Swapping residues in a minibinder against a Bacteroidales anti-sigma factor antagonist

An arginine stood out at the site, a positive charge beside a patch of leucine, methionine and phenylalanine side chains. It belonged to the target, an anti-sigma factor antagonist from Bacteroidales, and facing it was a helical minibinder of 93 residues. Every structure and effect reported here came from a computer prediction of the complex, with nothing measured.

Target sequence: MTQIIKEGGKTIIKTGSRIDTMNANQFEQDIQPALKEGGVDLEMDCTELTYMASSGLRIIQKTMRIVTQLKGQFKITNVSPEIYKILAMTGFTKFMKVEQKKA

Starting binder: SAIERDFERLNRFFDRNPDRFSMFDQIEFLIDVKDLLEKYGPRPGQSLSQAAFAAFAKALADAGNDEPWRALVARVKALYRELAEAVEAEEAQ

Modelled complex:
């Protein structure tokens, strides 16, 4: 479900369809290699993502902290309107790049 | 009670010096607010009228107009409105 794709100096985390209480720990474990191996230029591709619980939001916040400590870049892409609203209401869109899906 | 303890911990955020909030602190606070509103907020056939919510509402009103408080309070109100509107939509069905 979660996929890690490396292209040159860029790392892409492709999410699955949901990040919820049942799978959040597994999602966090799945992305650890991207963070340990120098996720200096990191993208979270949300093309398939339709639902995200607060546990997912906390993982994104932790990821922001790690990438900031590494002096890297972190953006979230292909976000649906529903997911974008959640990210906006919790402040992520003020402090990081969040790109919505094209119509 | 559990609800009073949860909201008391959240309200302590308003006692902090806003000049010392990191962006991570602000995001964490908003996620915590979202969680508590979803856990304890209005539900179909039930209004939000607990003493803990009253204390939180007063803390929001007293936070003042300086950043980051202005932006944070606006986002908290948006989260609350979204929940209340979803409950109203369910009741209308």
């Amino acid at each position: 479900m979660t996929q890690i794709i490396k292209e040159g100096g860029k790392t892409i985390i492709k999410t699955g369809s949901r990040i919820d209480t049942m799978n959040a720990n597994q999602f966090e474990q799945d992305i650890q290699p991207a963070l340990k191996e120098g996720g200096v230029d990191l993208e979270m591709d949300c093309t398939e993502l339709t639902y995200m619980a607060s546990s997912g939001l906390r993982i994104i916040q932790k990821t922001m902290r790690i990438v900031t400590q590494l002096k890297g870049q972190f953006k979230i892409t292909n976000v649906s309107p529903e997911i974008y609203k959640i990210l906006a209401m919790t402040g992520f869109t003020k402090f990081m790049k969040v790109e919505q899906k094209k119509a | 009670s559990a609800i009073e303890r949860d909201f008391e911990r959240l309200n302590r955020f308003f006692d902090r010096n806003p000049d010392r909030f990191s962006m991570f602190d602000q995001i964490e606070f908003l996620i915590d607010v979202k969680d508590l509103l979803e856990k304890y907020g209005p539900r179909p056939g039930q209004s939000l009228s607990q003493a803990a919510f009253a204390a939180f509402a007063k803390a929001l009103a007293d936070a003042g107009n300086d950043e980051p408080w202005r932006a944070l309070v606006a986002r908290v109100k948006a989260l609350y409105r979204e929940l209340a509107e979803a409950v109203e939509a369910e009741e209308a069905q």

At the start, the binder met the target through helix 2. M23, F24, I27, L30 and I31 formed a nonpolar stripe against the target's helices, while D32 and D35 paired with that arginine, target R58. Below, target residues are marked as such, and all others are the binder's. Each round was built on and compared with the reference, the best design up to that point.

1. K34Y replaced a helix 2 lysine that lay against target L57 and I86. The calculation favored the swap, and it became the reference. Tyrosine kept those neighbors and added target S54, M89 and T90, while E38 reached target A53 and S54. A broad ring probably covered this largely nonpolar patch better than a thin chain with a charged tip.

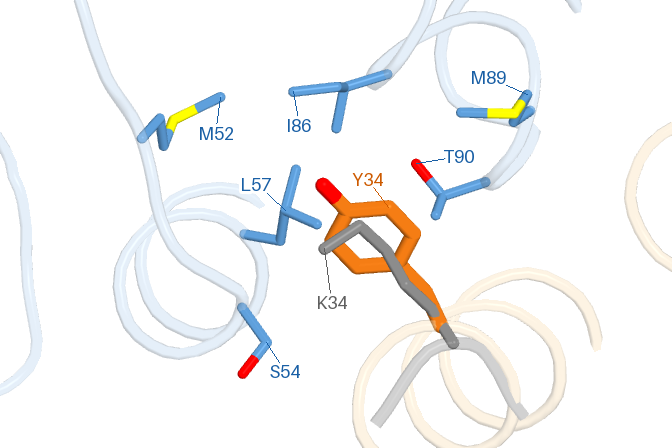
K34Y, with the old side chain in gray, the new one in orange and target residues including L57, I86, M89 and T90 in blue. Each close-up shows one of several predicted models, with close polar atoms joined by dashes; a bond that most other predictions lack is treated as absent in the text.

2. F24L+Y34M exchanged two aromatics. F24 had rested on target M64, R65 and T68, and Y34 on the patch around target L57 and M89. The pair was strongly disfavored. Leucine only grazed the target, and methionine failed to reach target T90. Losing the rings likely left both surfaces less well covered, though the cost could not be divided between the swaps.

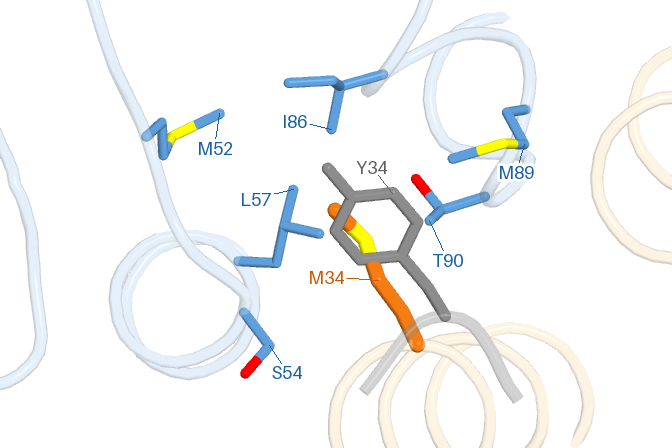
Y34M beside target S54, L57, I86, M89 and T90.

3. D15A+L72K altered positions in helices 1 and 4, neither in lasting contact with the target. The calculation favored this design, and both swaps were carried forward. A15 skimmed target K94, and K72 sat near the like charge of target R58, hardly an obvious benefit. Helix 1, however, now engaged target M89 through E4, F7 and N11, and R9 no longer lay near target R58. That rearrangement may explain the gain, whichever swap caused it.

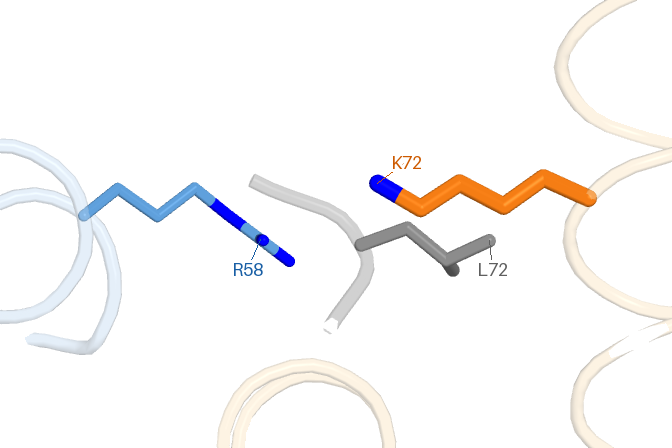
L72K and target R58, with the old binder overlaid on the new pose.

4. E4Q+F14D changed helix 1, where E4 had formed a salt bridge with target K85 and touched target M89, and F14 had brushed target K94. The result was disfavored. Neither new residue held on to the target, and F7 and N11 let go of target M89. Either the missing charge pair or the missing ring could have loosened the helix.

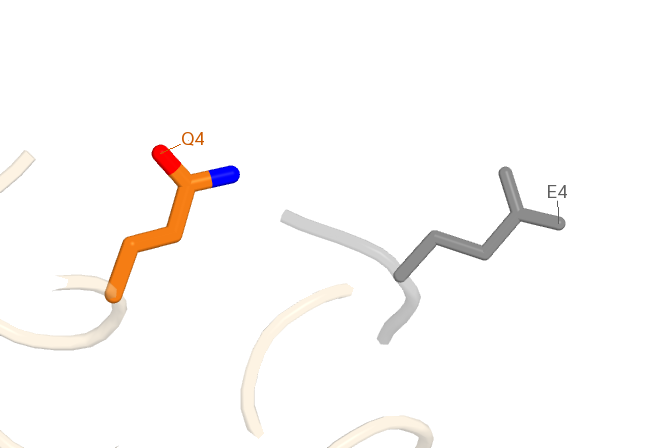
E4Q, with the old binder overlaid on the new pose and no target residue near enough to draw.

5. Q26G+L30V shortened two helix 2 residues. Q26 had hydrogen-bonded to target K94 and leaned on target F95, while L30 touched target T90. The calculation disfavored this by a wide margin. Valine still met target T90, but glycine made no lasting contact, the pose shifted and helix 1 lost contacts with target M89. Both replacements are poorer helix formers, which may have compounded the loss of the glutamine.

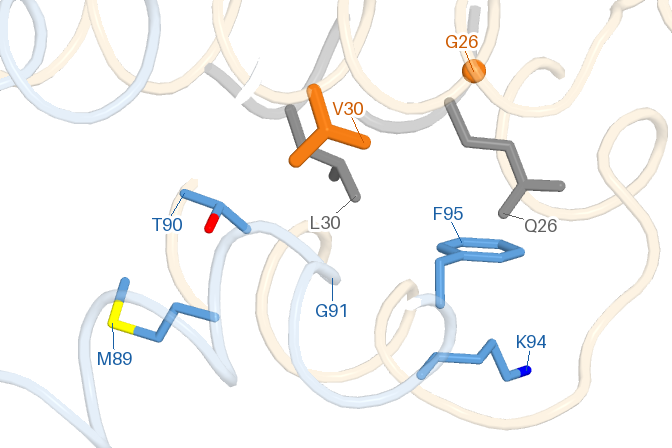
Q26G and L30V with target M89, T90, G91, K94 and F95.

6. F14Y added a hydroxyl to a helix 1 ring that had only glancing contact with target K94. It was strongly disfavored. Tyrosine found no stable partner on the target, and E4, F7 and N11 lost contacts with target M89. The ring's own contact seemed too minor to explain this, so F14 may have helped position helix 1 in a way that a more polar residue could not.

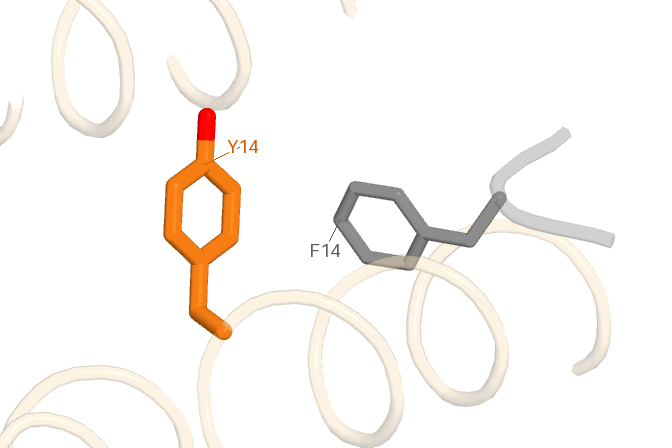
F14Y, with the old binder superimposed on the new pose and no target residue within drawing range.

7. P68A+A78Y+A84E changed three helix 4 residues, none of which had a regular partner on the target. The combination was favored and became the reference. The new residues also stayed off the interface, although E28 gained a hydrogen bond to target Q61. The contacts explained little. Replacing proline might have steadied helix 4, but no swap was tested alone.

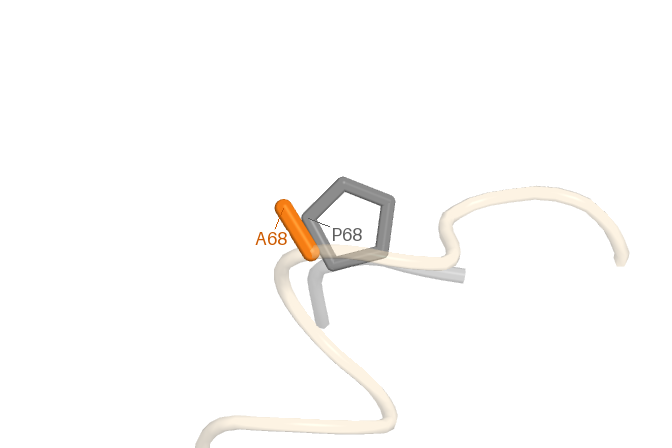
P68A in the binder, with no target residue near enough to draw.

8. F7L+F24Y+Y34T involved three interface rings: F7 against target M89, F24 against target M64 and R65, and Y34 across target L57, I86, M89 and T90. The calculation heavily disfavored the set. L7 retained its contact, and Y24 even added a hydrogen bond to target T68, but T34 scarcely reached target L57 and T90. Uncovering that patch was the likeliest cause, though the other swaps could have contributed.

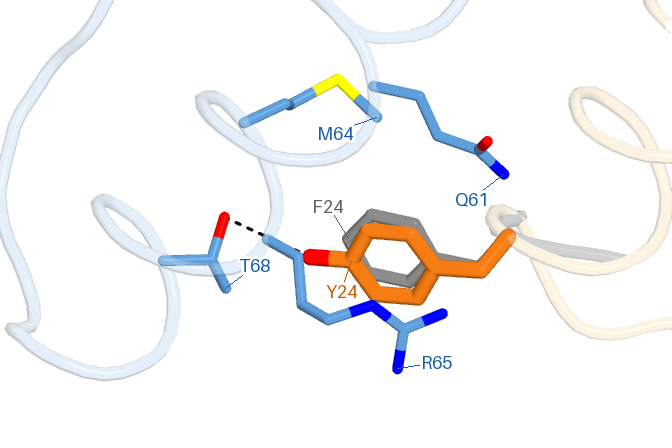
F24Y next to target Q61, M64, R65 and T68.

9. M23R+E28D replaced a methionine lying on target M64 and F95 and the glutamate bonded to target Q61, both in helix 2. This was disfavored. Arginine stayed by target F95 and hydrogen-bonded to target T68 but left target M64, while the shorter aspartate only brushed target Q61. The new polar contact apparently did not repay the lost packing and reach.

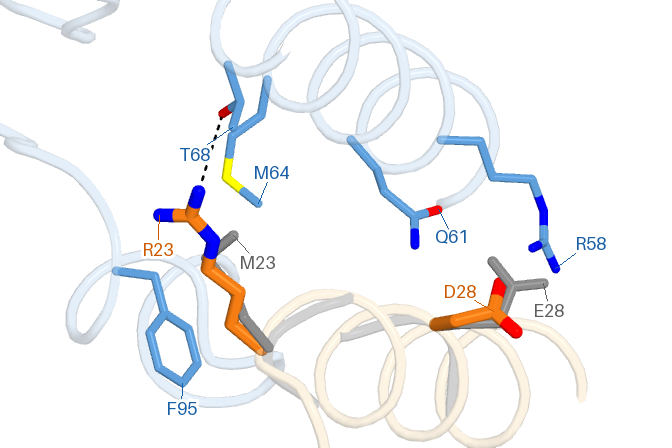
M23R and E28D with target R58, Q61, M64, T68 and F95.

10. F24M+I31L+E38G spanned helix 2. F24 had touched target M64 and R65, I31 had nestled among target L57, R58, Q61, T90 and F92, and E38 had met target A53 and S54. The calculation disfavored the variant. Methionine and leucine preserved their predecessors' neighbors, whereas glycine lost those of E38. That pointed to position 38, without ruling out a poorer fit at the other two.

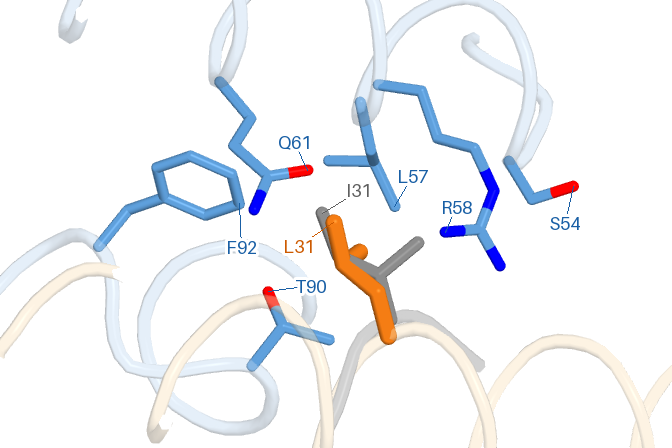
I31L among target L57, R58, Q61, T90 and F92.

11. M23L+L30F+L79R combined swaps at M23, beside target M64 and F95, at L30, beside target T90, and at L79, off the interface in helix 4. It came out disfavored. L23 reached only target F95, and R79 remained uninvolved. F30 still touched target T90, but I31 no longer did. Leucine may have lacked methionine's reach, and the larger ring may have crowded its neighbor.

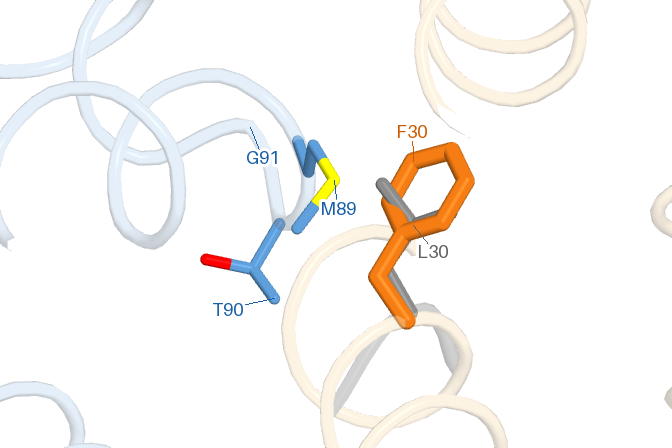
L30F beside target M89, T90 and G91.

12. Q26K+L30F again changed the leucine on target T90, this time with the glutamine that met target K94 and F95. The calculation disfavored the pair. F30 kept its contact, but K26 merely grazed target F95, and positions 26 and 11 both lost hydrogen bonding to target K94. A lysine was plausibly a poor neighbor for another lysine, from which the neutral amide could accept a hydrogen bond.

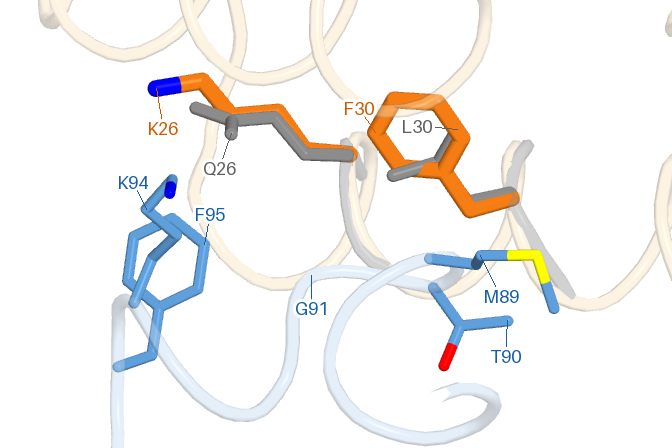
Q26K and L30F alongside target T90, G91, K94 and F95.

13. F7M+F14E replaced helix 1 phenylalanines, one resting on target M89 and the other just reaching target K94. The design was strongly disfavored. Neither replacement maintained contact, and N11 lost its bond to the backbone of target M89. As with aspartate and tyrosine at position 14, helix 1 appeared less well seated, although here the loss of F7 could also have mattered.

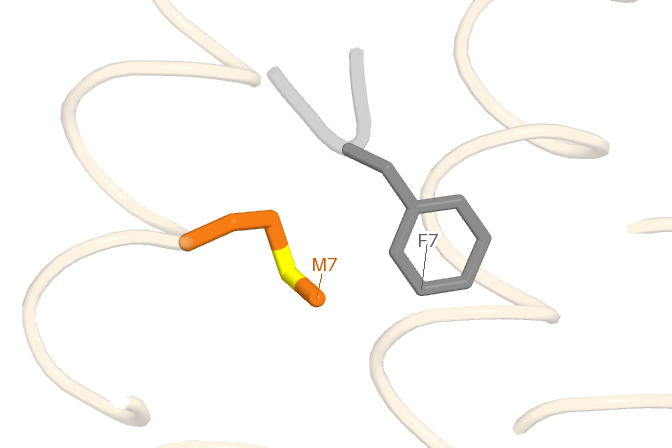
F7M, with the old binder overlaid on the new pose and no target residue close enough to show.

14. N11Q+I31F enlarged two well-connected residues. N11 had hydrogen-bonded to target K94 and the backbone of target A88 and M89, and I31 had sat amid target L57, R58, Q61, T90 and F92. The calculation disfavored the change. Q11 kept the bonds to target A88 and M89 but only touched target K94. F31 gained target S54 while losing target Q61, T90 and F92, and the salt bridge from D35 to target R58 broke. The ring was probably too bulky for this hollow.

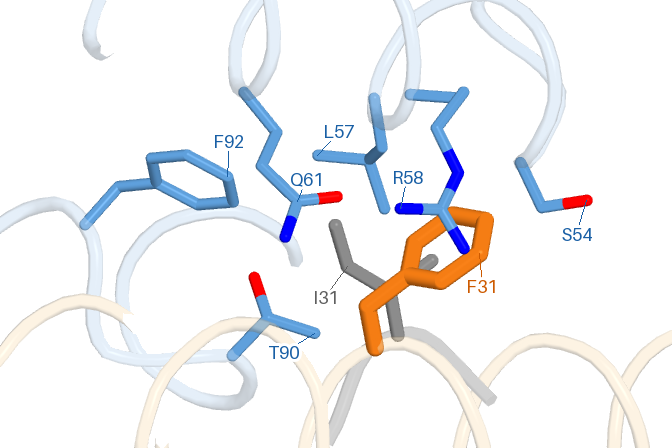
I31F with target S54, L57, R58, Q61, T90 and F92.

15. E38D took one methylene from a glutamate that had touched target A53 and hydrogen-bonded to the side chain and backbone of target S54. It was disfavored. Aspartate sustained none of these contacts. Since the charge was unchanged, reach seemed to be what mattered, consistent with the glycine in round 10.

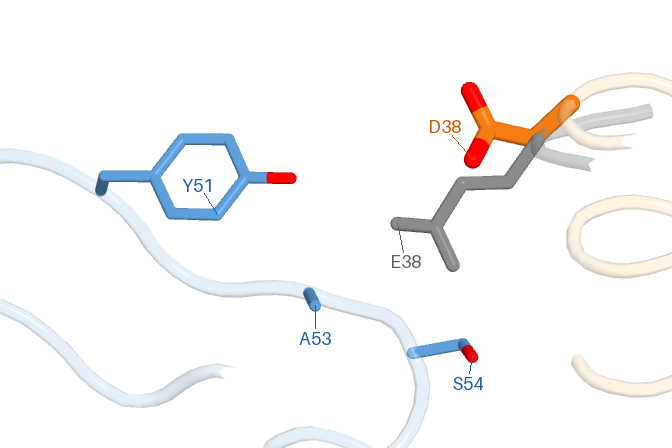
E38D near target Y51, A53 and S54.

16. N11Q+L30F+Y34F changed the asparagine bonded to target A88, M89 and K94, the leucine on target T90, and the tyrosine over target L57, I86, M89 and T90. The calculation disfavored the trio. Both phenylalanines retained the earlier contacts, and Q11 still bonded to the target backbone but lost target K94. Every design containing N11Q or L30F had been disfavored, so the result did not show that the tyrosine hydroxyl was needed.

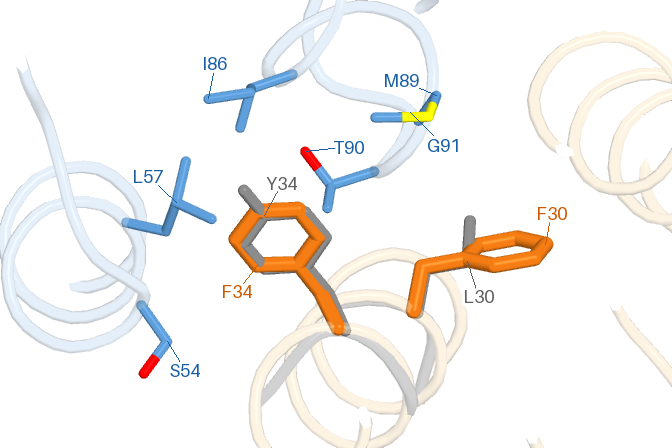
Y34F and L30F with target S54, L57, I86, M89 and T90.

17. A15D+Y34K+A68P restored three starting residues. A15 had skimmed target K94, Y34 had covered the patch around target M89, and A68 had been off the interface. The reversal was strongly disfavored. D15 and P68 made no lasting contacts, and K34 touched target L57, I86 and T90 but missed target M89. F7 and N11 lost contacts there too, and R9 returned toward target R58. This suggested that the tyrosine and helix 1 had covered the target's methionine together.

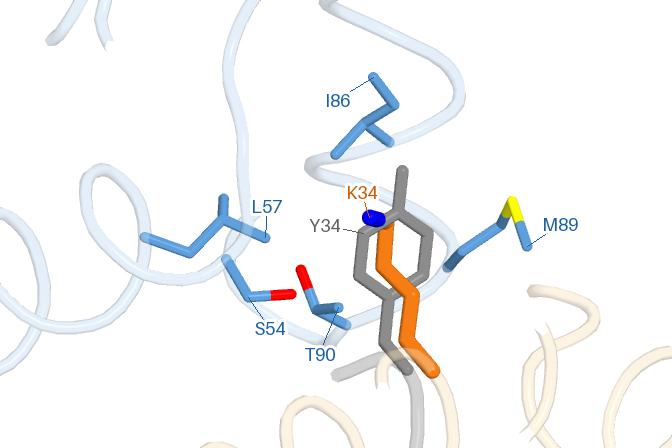
Y34K beside target L57, I86, M89 and T90.

18. D32Y put an aromatic in place of a helix 2 aspartate that had formed a salt bridge with target R58. The calculation disfavored it sharply. Tyrosine made only faint contact with the arginine, and N11 lost contacts with target A88 and K94. As a lone swap, it suggested that the charge pair mattered and may have helped hold the wider interface in place.

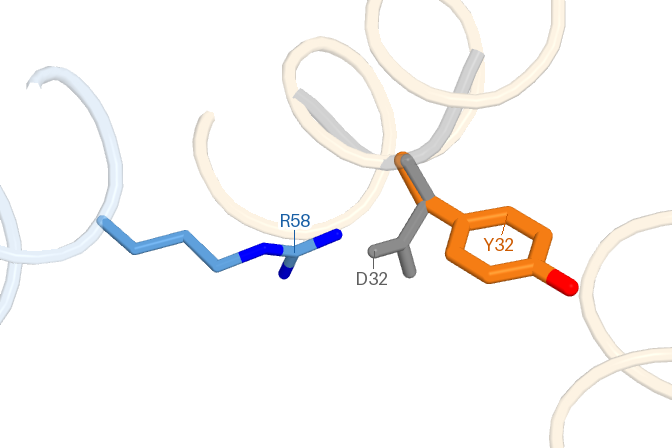
D32Y and target R58.

19. R43K+W69F made conservative changes in a loop and in helix 4, at positions that had not engaged the target. The calculation was essentially indifferent, and the reference was kept. Neither new residue joined the interface, though I27 picked up target G91. Similar side chains were apparently tolerated at these positions.

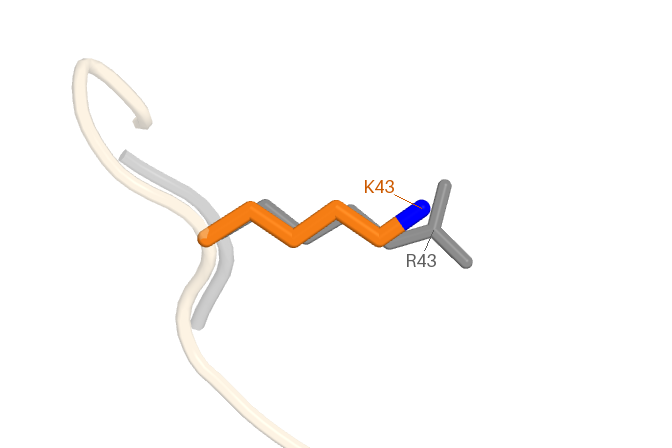
R43K, with no target residue near enough to draw.

The best design overall was the reference from round 7, carrying D15A+K34Y+P68A+L72K+A78Y+A84E. The calculation strongly favored it over the start, and its interface was predicted with confidence.

Final binder: SAIERDFERLNRFFARNPDRFSMFDQIEFLIDVYDLLEKYGPRPGQSLSQAAFAAFAKALADAGNDEAWRAKVARVKYLYRELEEAVEAEEAQ

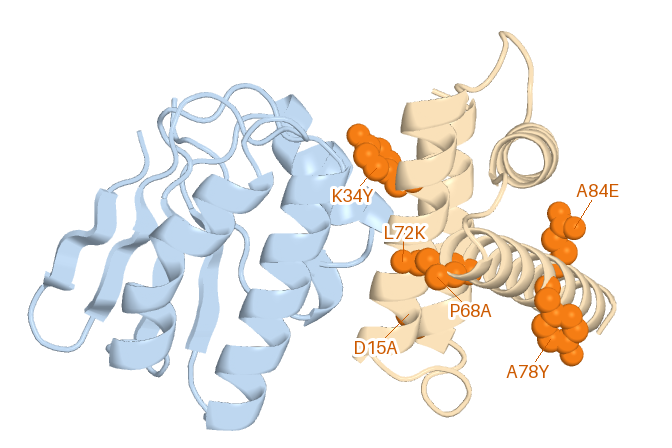
The whole final complex, with the target in pale blue, the binder in pale orange and side chains that differ from the start as orange spheres.

For this target, the predictions favored a nonpolar core on helix 2 with side chains of well-matched size. The clearest single gain was tyrosine at position 34, over target L57, I86, M89 and T90. I27 and I31 filled the area around target F92, L30 met target T90, and M23 and F24 covered target M64. Several of these preferences rested only on combined swaps, and I27 was never varied.

Around that core, the predictions favored polar groups with suitable charge and reach: aspartates at 32 and 35 facing target R58, glutamates at 38 and 28 for target S54 and Q61 respectively, and a neutral amide at 26 for target K94. They also favored helix 1 lying against target M89, with E4 and F7 touching it, N11 bonding to its backbone, and phenylalanine retained at 14.

The clearest things to avoid, according to the predictions, were trading the acid at 32 for an aromatic, shortening the acid at 38 and making position 14 more polar. Combined swaps also argued against losing the ring at 34, placing phenylalanine at 30 or 31, and putting glycine or lysine at 26.